The target was a peptidoglycan-binding protein from a Hyphomicrobiaceae bacterium.

Target sequence: MLRILKLAAAALTVFAGSAIPALAKECKNDVVVAEGEPFISKNLGAYPSSLFAWRKAAGDKAGPGFKSWRVAEDRKIDCEQVNLEGKKRWVCTRSARPCQGIGGVEEKKFEFTRTLRRGDSGDDVKALQELLNGIGYELTVDGNYGRGTKEAVRDFQKRNGLSADGNFGPNTAEKMQAEA

The starting binder was a helical minibinder of 94 residues: QDFAGLSIEEAFQIIDSDLGRLYALEQAEDTEENRRAKQRLYERLQRRLYSLARREGLTPRQLRIIRQLLRFLEERQEEDEAEERRRRRARRRR

Structure prediction before any mutation:
């Protein structure tokens, strides 16, 4: 009994746990520090330059899922003027502990590209399955629009006052992104 | 119509000022009023940068600045949209 329950819980944990990691950020203990390029203007150049420098450094040191400044911890931006070759320039430096947000990757905006229906497959179907799991459904993310995906879309449509045909069209996509 | 009668340098000064206001709002309290003000600034800055990018006489350095700012603004907007989705999910779980 305990061995069977542990196996069932482990299998369920693999499916359910990987669907909603946004509630538990993973953060590195080490601070990543990055200096941007020097610019005459702080606002036009040095400030945004430091963001891109930090994103590159965080990705290089911690992995591509850790590049988001928004979810990083202990964020600090310091800007100062320095003299370079007789001219004043602004340089901004960013420091933060890189963190991994939703699912260990950067949160991505869902892009609607086409109506999806039963029988369709591809990365866009994977993205739909991830979106549905993010709002409380429990689908295998296999990139195949099967019976389970159709039923989840139909249920969402019904709960939201849409035509419940089980097809993921533009009206359903708009409503689902608003709920996510 | 944006920047009508202004030099390229004058247009960059206006954008510089708008960015300064945006950065101040990023440090301000996270209220609905401040979020709406940020959204208005994103839209205005993007419109103005696209208008400026079409001017004749821009140097390659000026074009690089414009492209970098547009990329920066897109990432800031994406961050704000992601946070708003998070707020909606949190309210539903309560």
């Amino acid at each position: 009994m305990l061995r069977i329950l542990k196996l069932a819980a482990a299998a369920l944990t693999v499916f359910a746990g990987s669907a909603i990691p946004a509630l538990a950020k993973e953060c590195k203990n080490d601070v990543v520090v990055a200096e941007g390029e020097p610019f005459i203007s702080k606002n036009l150049g040095a400030y945004p330059s430091s963001l891109f420098a930090w994103r590159k450094a965080a990705g290089d040191k911690a992995g591509p899922g850790f590049k988001s400044w928004r979810v990083a911890e202990d964020r600090k931006i310091d800007c100062e003027q320095v003299n370079l070759e007789g001219k004043k320039r602004w340089v901004c430096t960013r420091s933060a502990r890189p963190c991994q947000g939703i699912g260990g990757v950067e949160e991505k905006k869902f892009e609607f590209t086409r109506t999806l229906r039963r029988g369709d497959s591809g990365d866009d179907v994977k993205a739909l399955q991830e979106l549905l799991n993010g709002i409380g459904y429990e689908l295998t993310v296999d990139g195949n629009y099967g019976r389970g995906t159709k039923e989840a879309v139909r249920d969402f449509q019904k709960r939201n006052g849409l035509s419940a045909d089980g097809n993921f069209g533009p009206n359903t996509a708009e409503k689902m992104q608003a709920e996510a | 119509q944006d920047f009508a009668g202004l030099s390229i340098e004058e247009a960059f000064q206006i954008i510089d000022s708008d960015l300064g206001r945006l950065y101040a709002l990023e440090q301000a309290e996270d209220t609905e009023e401040n979020r709406r003000a940020k959204q208005r600034l994103y839209e205005r800055l993007q419109r103005r940068l696209y208008s400026l990018a079409r001017r004749e006489g821009l140097t390659p350095r000026q074009l690089r600045i414009i492209r970098q700012l547009l990329r920066f603004l897109e990432e800031r907007q994406e961050e704000d949209e992601a946070e708003e989705r998070r707020r909606r999910r949190a309210r539903r779980r309560r």

The site centred on a target loop containing S41, N43 and L44 and the following helix, which carries Y47, L51, F52 and R55. It extended toward target R70 and E107. The binder approached it with its first and third helices. All structures and effects on binding described here were computed, and none was measured in an experiment.

## Step 1: E79S and R85S

In the binder's third helix, E79 lay against target R70, while R85 formed a salt bridge with target E107 and touched A180. Replacing both with serine weakened the modelled interaction, and the starting binder remained the working design. The pose shifted, with S79 still touching R70 but S85 holding no lasting contact. The lost salt bridge may have mattered, although the swaps were not tested separately.

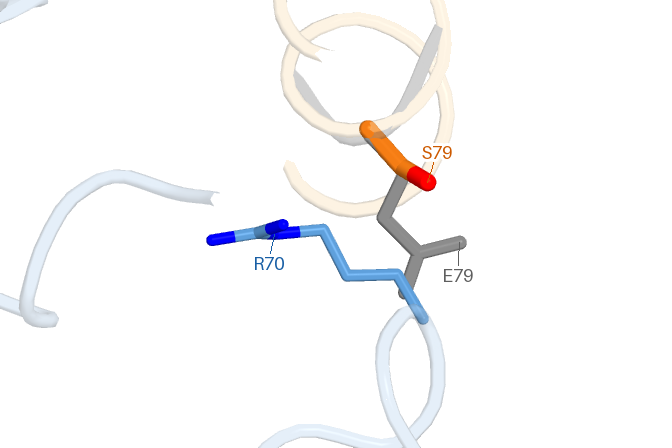
The E79S swap near target R70, with the old side chain in gray, the new one in orange and the target in blue. Here and below, any dashes link polar atoms that lie close in one sampled model; the text goes by what most predictions agree on, which may be fewer bonds.

## Step 2: K38R and R93A

Neither K38, in the binder's second helix, nor R93, near its C-terminus, had a stable contact with the target. With both swapped, the variant scored far above the start and became the working design.

A93 made no stable contact either, and R38 sat near target R70, a normally unfavorable pairing of like charges. Binder E79 gained contact with target S68, while I15 and E75 lost their packing on target L44 and R55, respectively. These changes did not explain so large a gain, and neither swap could be credited alone.

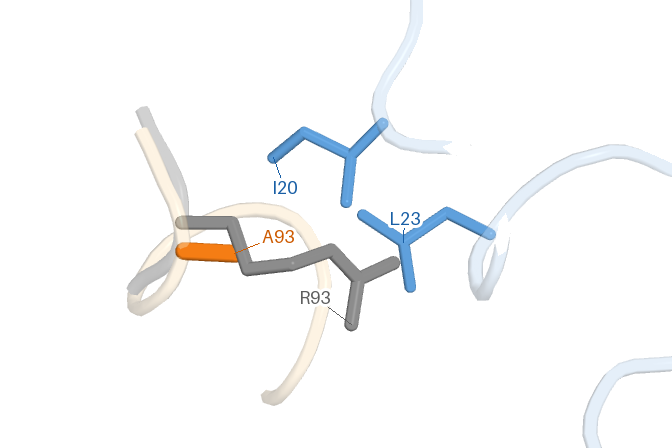
The R93A swap, shown with target I20 and L23.

## Step 3: E75I

Binder E75, in the third helix, rested on target F52 and formed a salt bridge with R55. Isoleucine here was predicted to improve binding, and the swap joined the working design.

I75 packed against target L51, F52 and R55. Binder R76 also reached L51, and E79 exchanged a hydrogen bond to target S68 for one to the backbone of W69. A branched hydrocarbon probably suited this largely nonpolar patch better than a carboxylate, which is costly to withdraw from water even when paired with arginine.

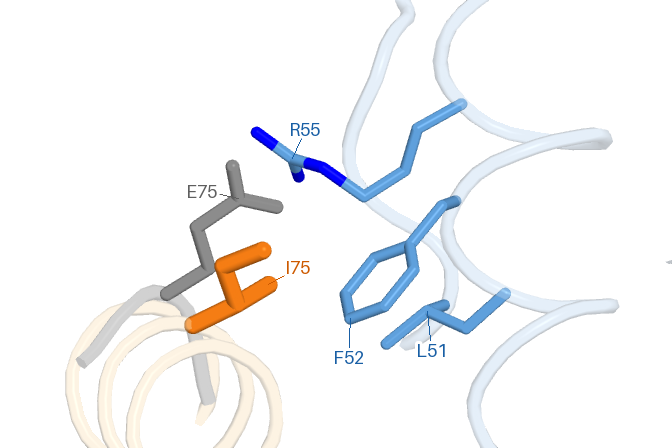
The E75I swap among target L51, F52 and R55.

## Step 4: A90M and A93L

Near the binder's C-terminus, A90 grazed target L23 and A93 had no regular partner. Enlarging both left the modelled interaction about as strong, so the alanines stayed. M90 and L93 both packed on L23, but added nonpolar contact at this outlying spot apparently counted for little.

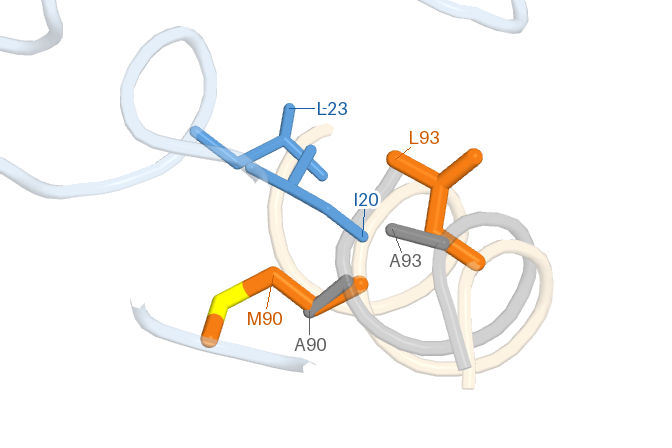
The A90M and A93L swaps beside target I20 and L23.

## Step 5: A82V

Binder A82, in the third helix, made only slight contact with target E107. The valine variant scored level with the working design and was set aside. V82 hardly reached E107 either. Elsewhere, binder Y23 traded its contacts with target N43 for I77 and C79, and binder L69 met target P48, with no apparent net benefit.

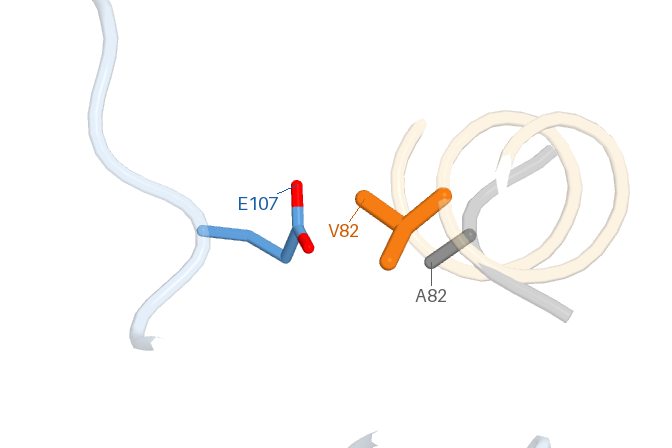
The A82V swap opposite target E107.

## Step 6: D16S

In the binder's first helix, D16 hydrogen-bonded to target S41 and N43, made a further backbone hydrogen bond to N43, and packed against N43 and L44. Serine was predicted to impair binding severely, and D16 was retained.

The variant could not be placed on the target with confidence, so its contacts were unknown. Shorter and uncharged, serine probably could not reproduce the hydrogen bonds by which aspartate helped position the helix.

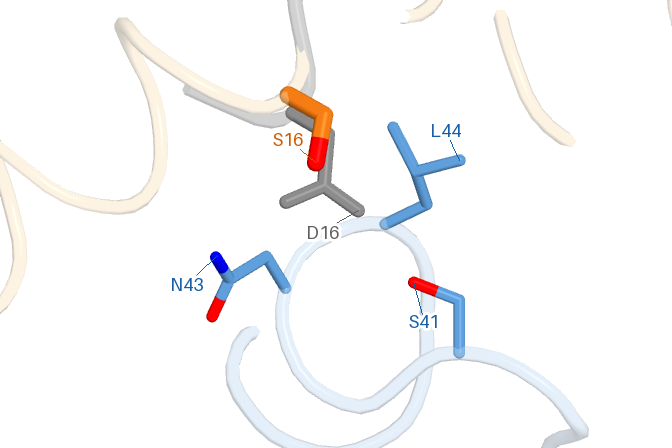
The D16S variant overlaid on the earlier pose, with target S41, N43 and L44.

## Step 7: Q27N

Binder Q27, in the first helix, brushed target Y47. Shortening it to asparagine had no clear effect on predicted binding, and the swap was dropped. N27 kept the same marginal contact, as might be expected at the rim of an interface, while binder I75 lost touch with target L51.

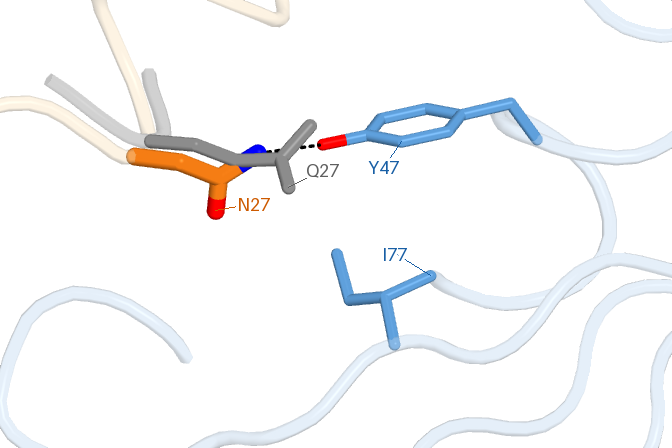
The Q27N swap near target Y47 and I77.

## Step 8: D16S and R86Y

This step again replaced binder D16, the partner of target S41, N43 and L44, together with R86, a third-helix residue without a persistent contact. The pair scored about the same as the working design and was not adopted.

In a shifted pose, S16 kept the backbone hydrogen bond to N43 and the packing on L44, but lacked the side-chain hydrogen bonds. Y86 packed on target L23 and I102, and binder Y23 and L69 changed partners as in step 5. Since D16S alone had been severely damaging in the model, R86Y evidently compensated, perhaps by offering a second foothold. It was never tested with D16 intact.

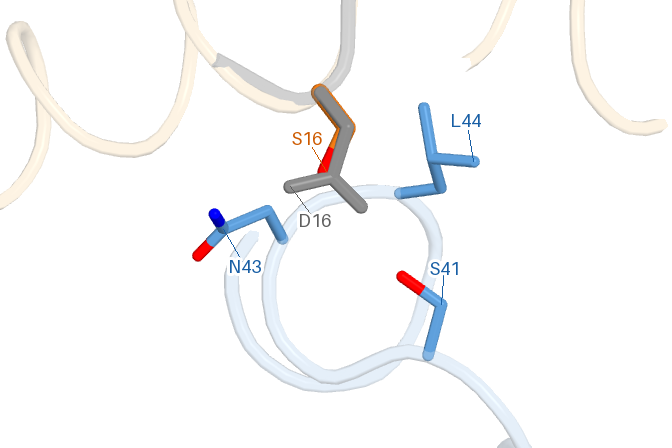
The D16S swap in its new pose beside target S41, N43 and L44.

## Step 9: F12W and A82K

Binder F12, in the first helix, packed on target L44, and A82 lay at the edge of contact with target E107. After both swaps the modelled interaction was essentially unchanged, and neither was kept. W12 still covered L44, K82 lay against E107 without a salt bridge, and binder R92 paired with target E179. The larger ring seemed to do much the same job as the smaller one.

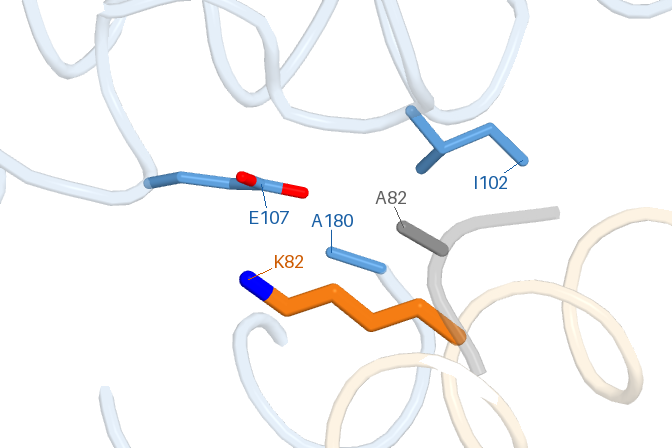
The A82K swap with target I102, E107 and A180.

## Step 10: S51A

Binder S51 sat in the second helix, away from the target. Alanine was predicted neither to improve nor to impair binding, so serine remained. A51 was likewise out of contact, which probably explained the tolerance, although binder I75 again lost its packing on target L51.

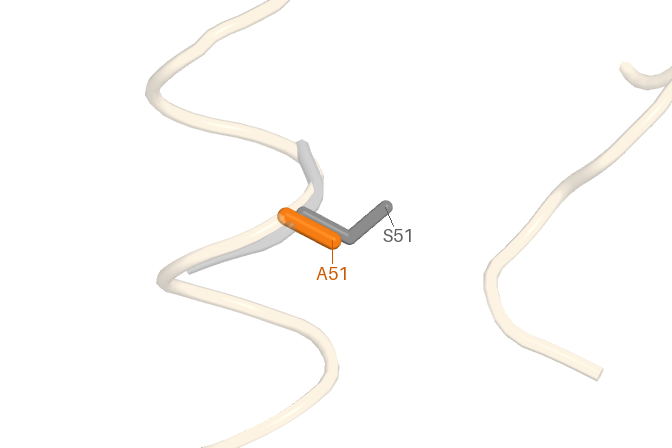
The S51A swap, with no target residue close enough to be drawn.

## Step 11: I15M

Binder I15, in the first helix, only skimmed target L44. The methionine variant scored on a par with the working design, which stood unchanged. M15 came no closer to packing firmly on L44, so its extra reach apparently went unused.

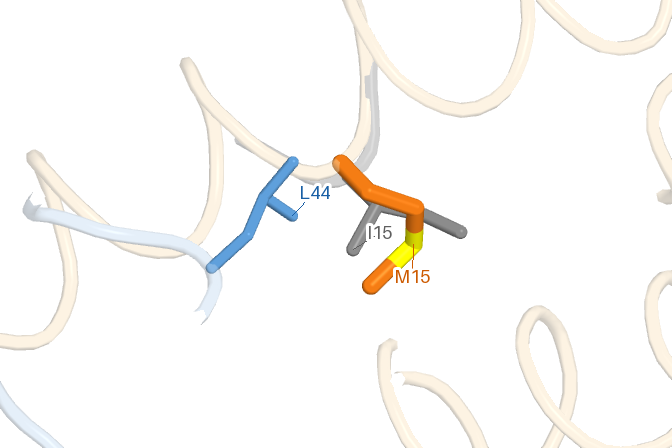
The I15M swap next to target L44.

## Step 12: R89Y

Binder R89, late in the third helix, no longer had a stable partner in the working design. Tyrosine made little difference to predicted binding and was not carried forward. The pose shifted and Y89 packed on target I135. As in step 4, a new nonpolar contact near the binder's end brought no evident gain.

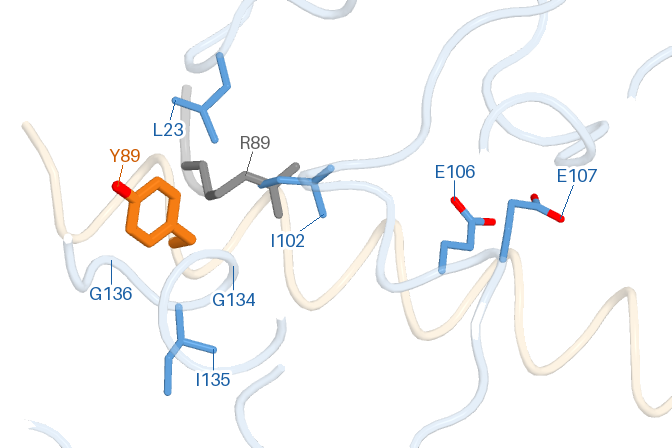
The R89Y swap near target L23, I102, E107 and I135.

## Step 13: F12Y

This swap added a hydroxyl to binder F12, the ring lying on target L44. The modelled interaction held steady, and phenylalanine stayed. Y12 packed on the same leucine, suggesting that the ring supplied the contact and the hydroxyl added little.

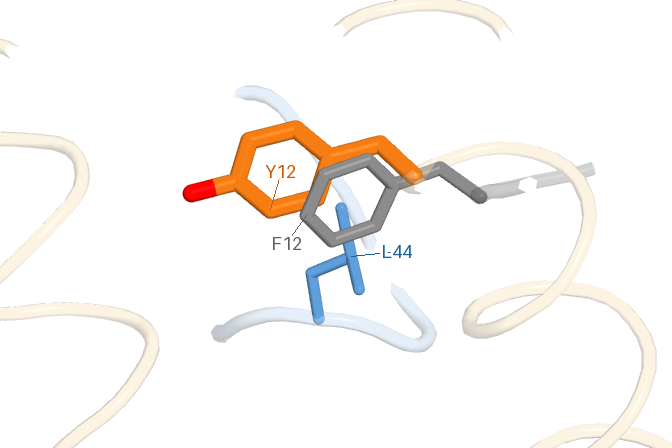
The F12Y swap against target L44.

## Step 14: E79I and R86Q

By now binder E79 formed a salt bridge with target R55, packed on S68, W69 and R70, and hydrogen-bonded to the backbone of W69 and R70. Binder R86 had no lasting contact. The double swap scored far below the working design and was discarded.

In the shifted pose, I79 touched only R70, and Q86 lay on target I102. Binder D30 lost its salt bridge to R70 while E83 gained one, and binder I75 and R76 left target L51. Isoleucine can neither accept hydrogen bonds nor balance charge, making E79I the likelier cause, though it was not isolated.

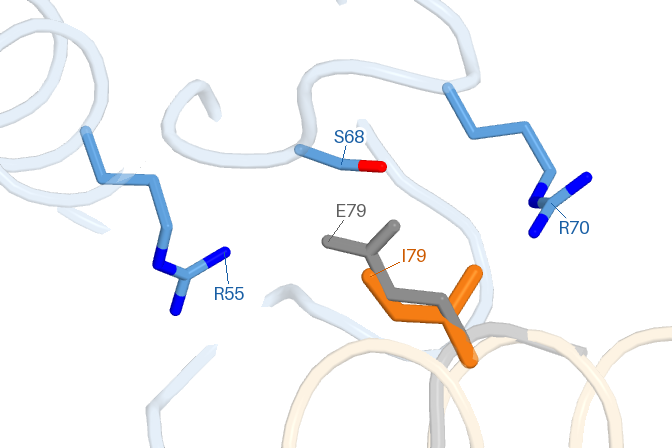
The E79I swap with target R55, S68 and R70.

## Step 15: F12I and F72E

Binder F12 covered target L44, while F72, in the third helix, nestled among target Y47, P48, L51 and F52. Swapping both made the modelled interaction much weaker, and both phenylalanines were retained.

The pose moved, though I12 still packed on L44. E72 touched L51 and F52 and formed a salt bridge with R55, but lost Y47 and P48. Binder D16 and L69 also stopped packing on L44. Putting a charge into a nonpolar cluster was the probable fault, but F12I may have contributed.

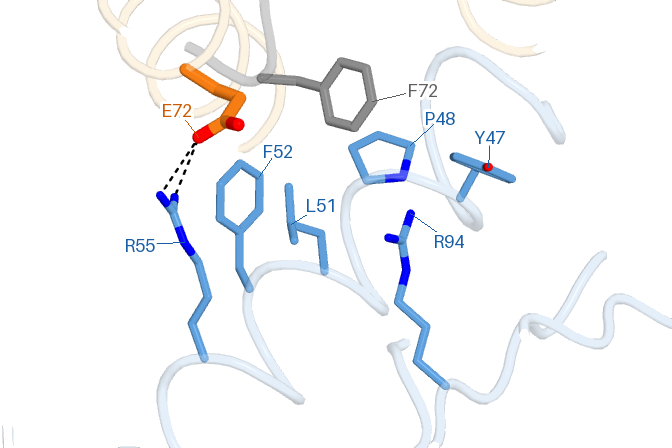
The F72E swap amid target Y47, P48, L51, F52 and R55.

## The final design

The best design was that of step 3, carrying K38R, R93A and E75I. It scored far above the start, with a confidently predicted interface.

Final sequence: QDFAGLSIEEAFQIIDSDLGRLYALEQAEDTEENRRARQRLYERLQRRLYSLARREGLTPRQLRIIRQLLRFLEIRQEEDEAEERRRRRARRAR

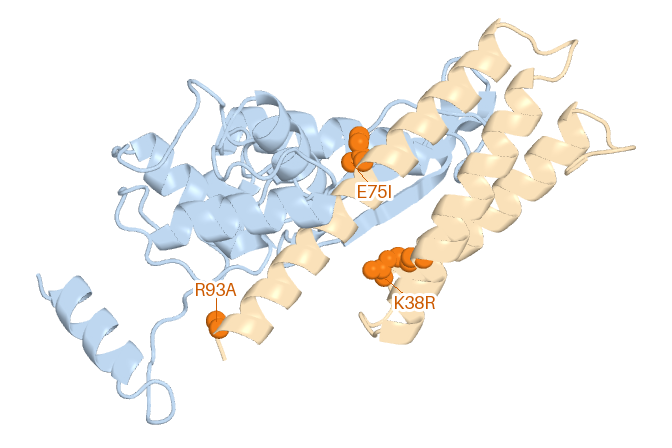
The final complex, with the target in pale blue, the binder in pale orange and the changed side chains as orange spheres.

## What the target wants

The predictions favored nonpolar side chains against the target helix spanning Y47 to R55, with phenylalanine at binder position 72 and isoleucine at 75. At the neighbouring target loop, they favored aspartate at binder position 16 to bond with S41 and N43, and tolerated any of three aromatic residues at 12 to cover L44. Near target R55, W69 and R70, they favored glutamate at binder position 79, with binder D30 and D80 also pairing with R70. The combination of R38 and A93 was strongly preferred, for reasons the contacts left open.

The predictions argued against shortening binder D16 without compensation and, less certainly because the swaps came in pairs, against placing a charge at 72 or removing the charges at 79 and 85. Extra bulk at the rim or near the binder's C-terminus was generally tolerated but brought no predicted gain over the working design.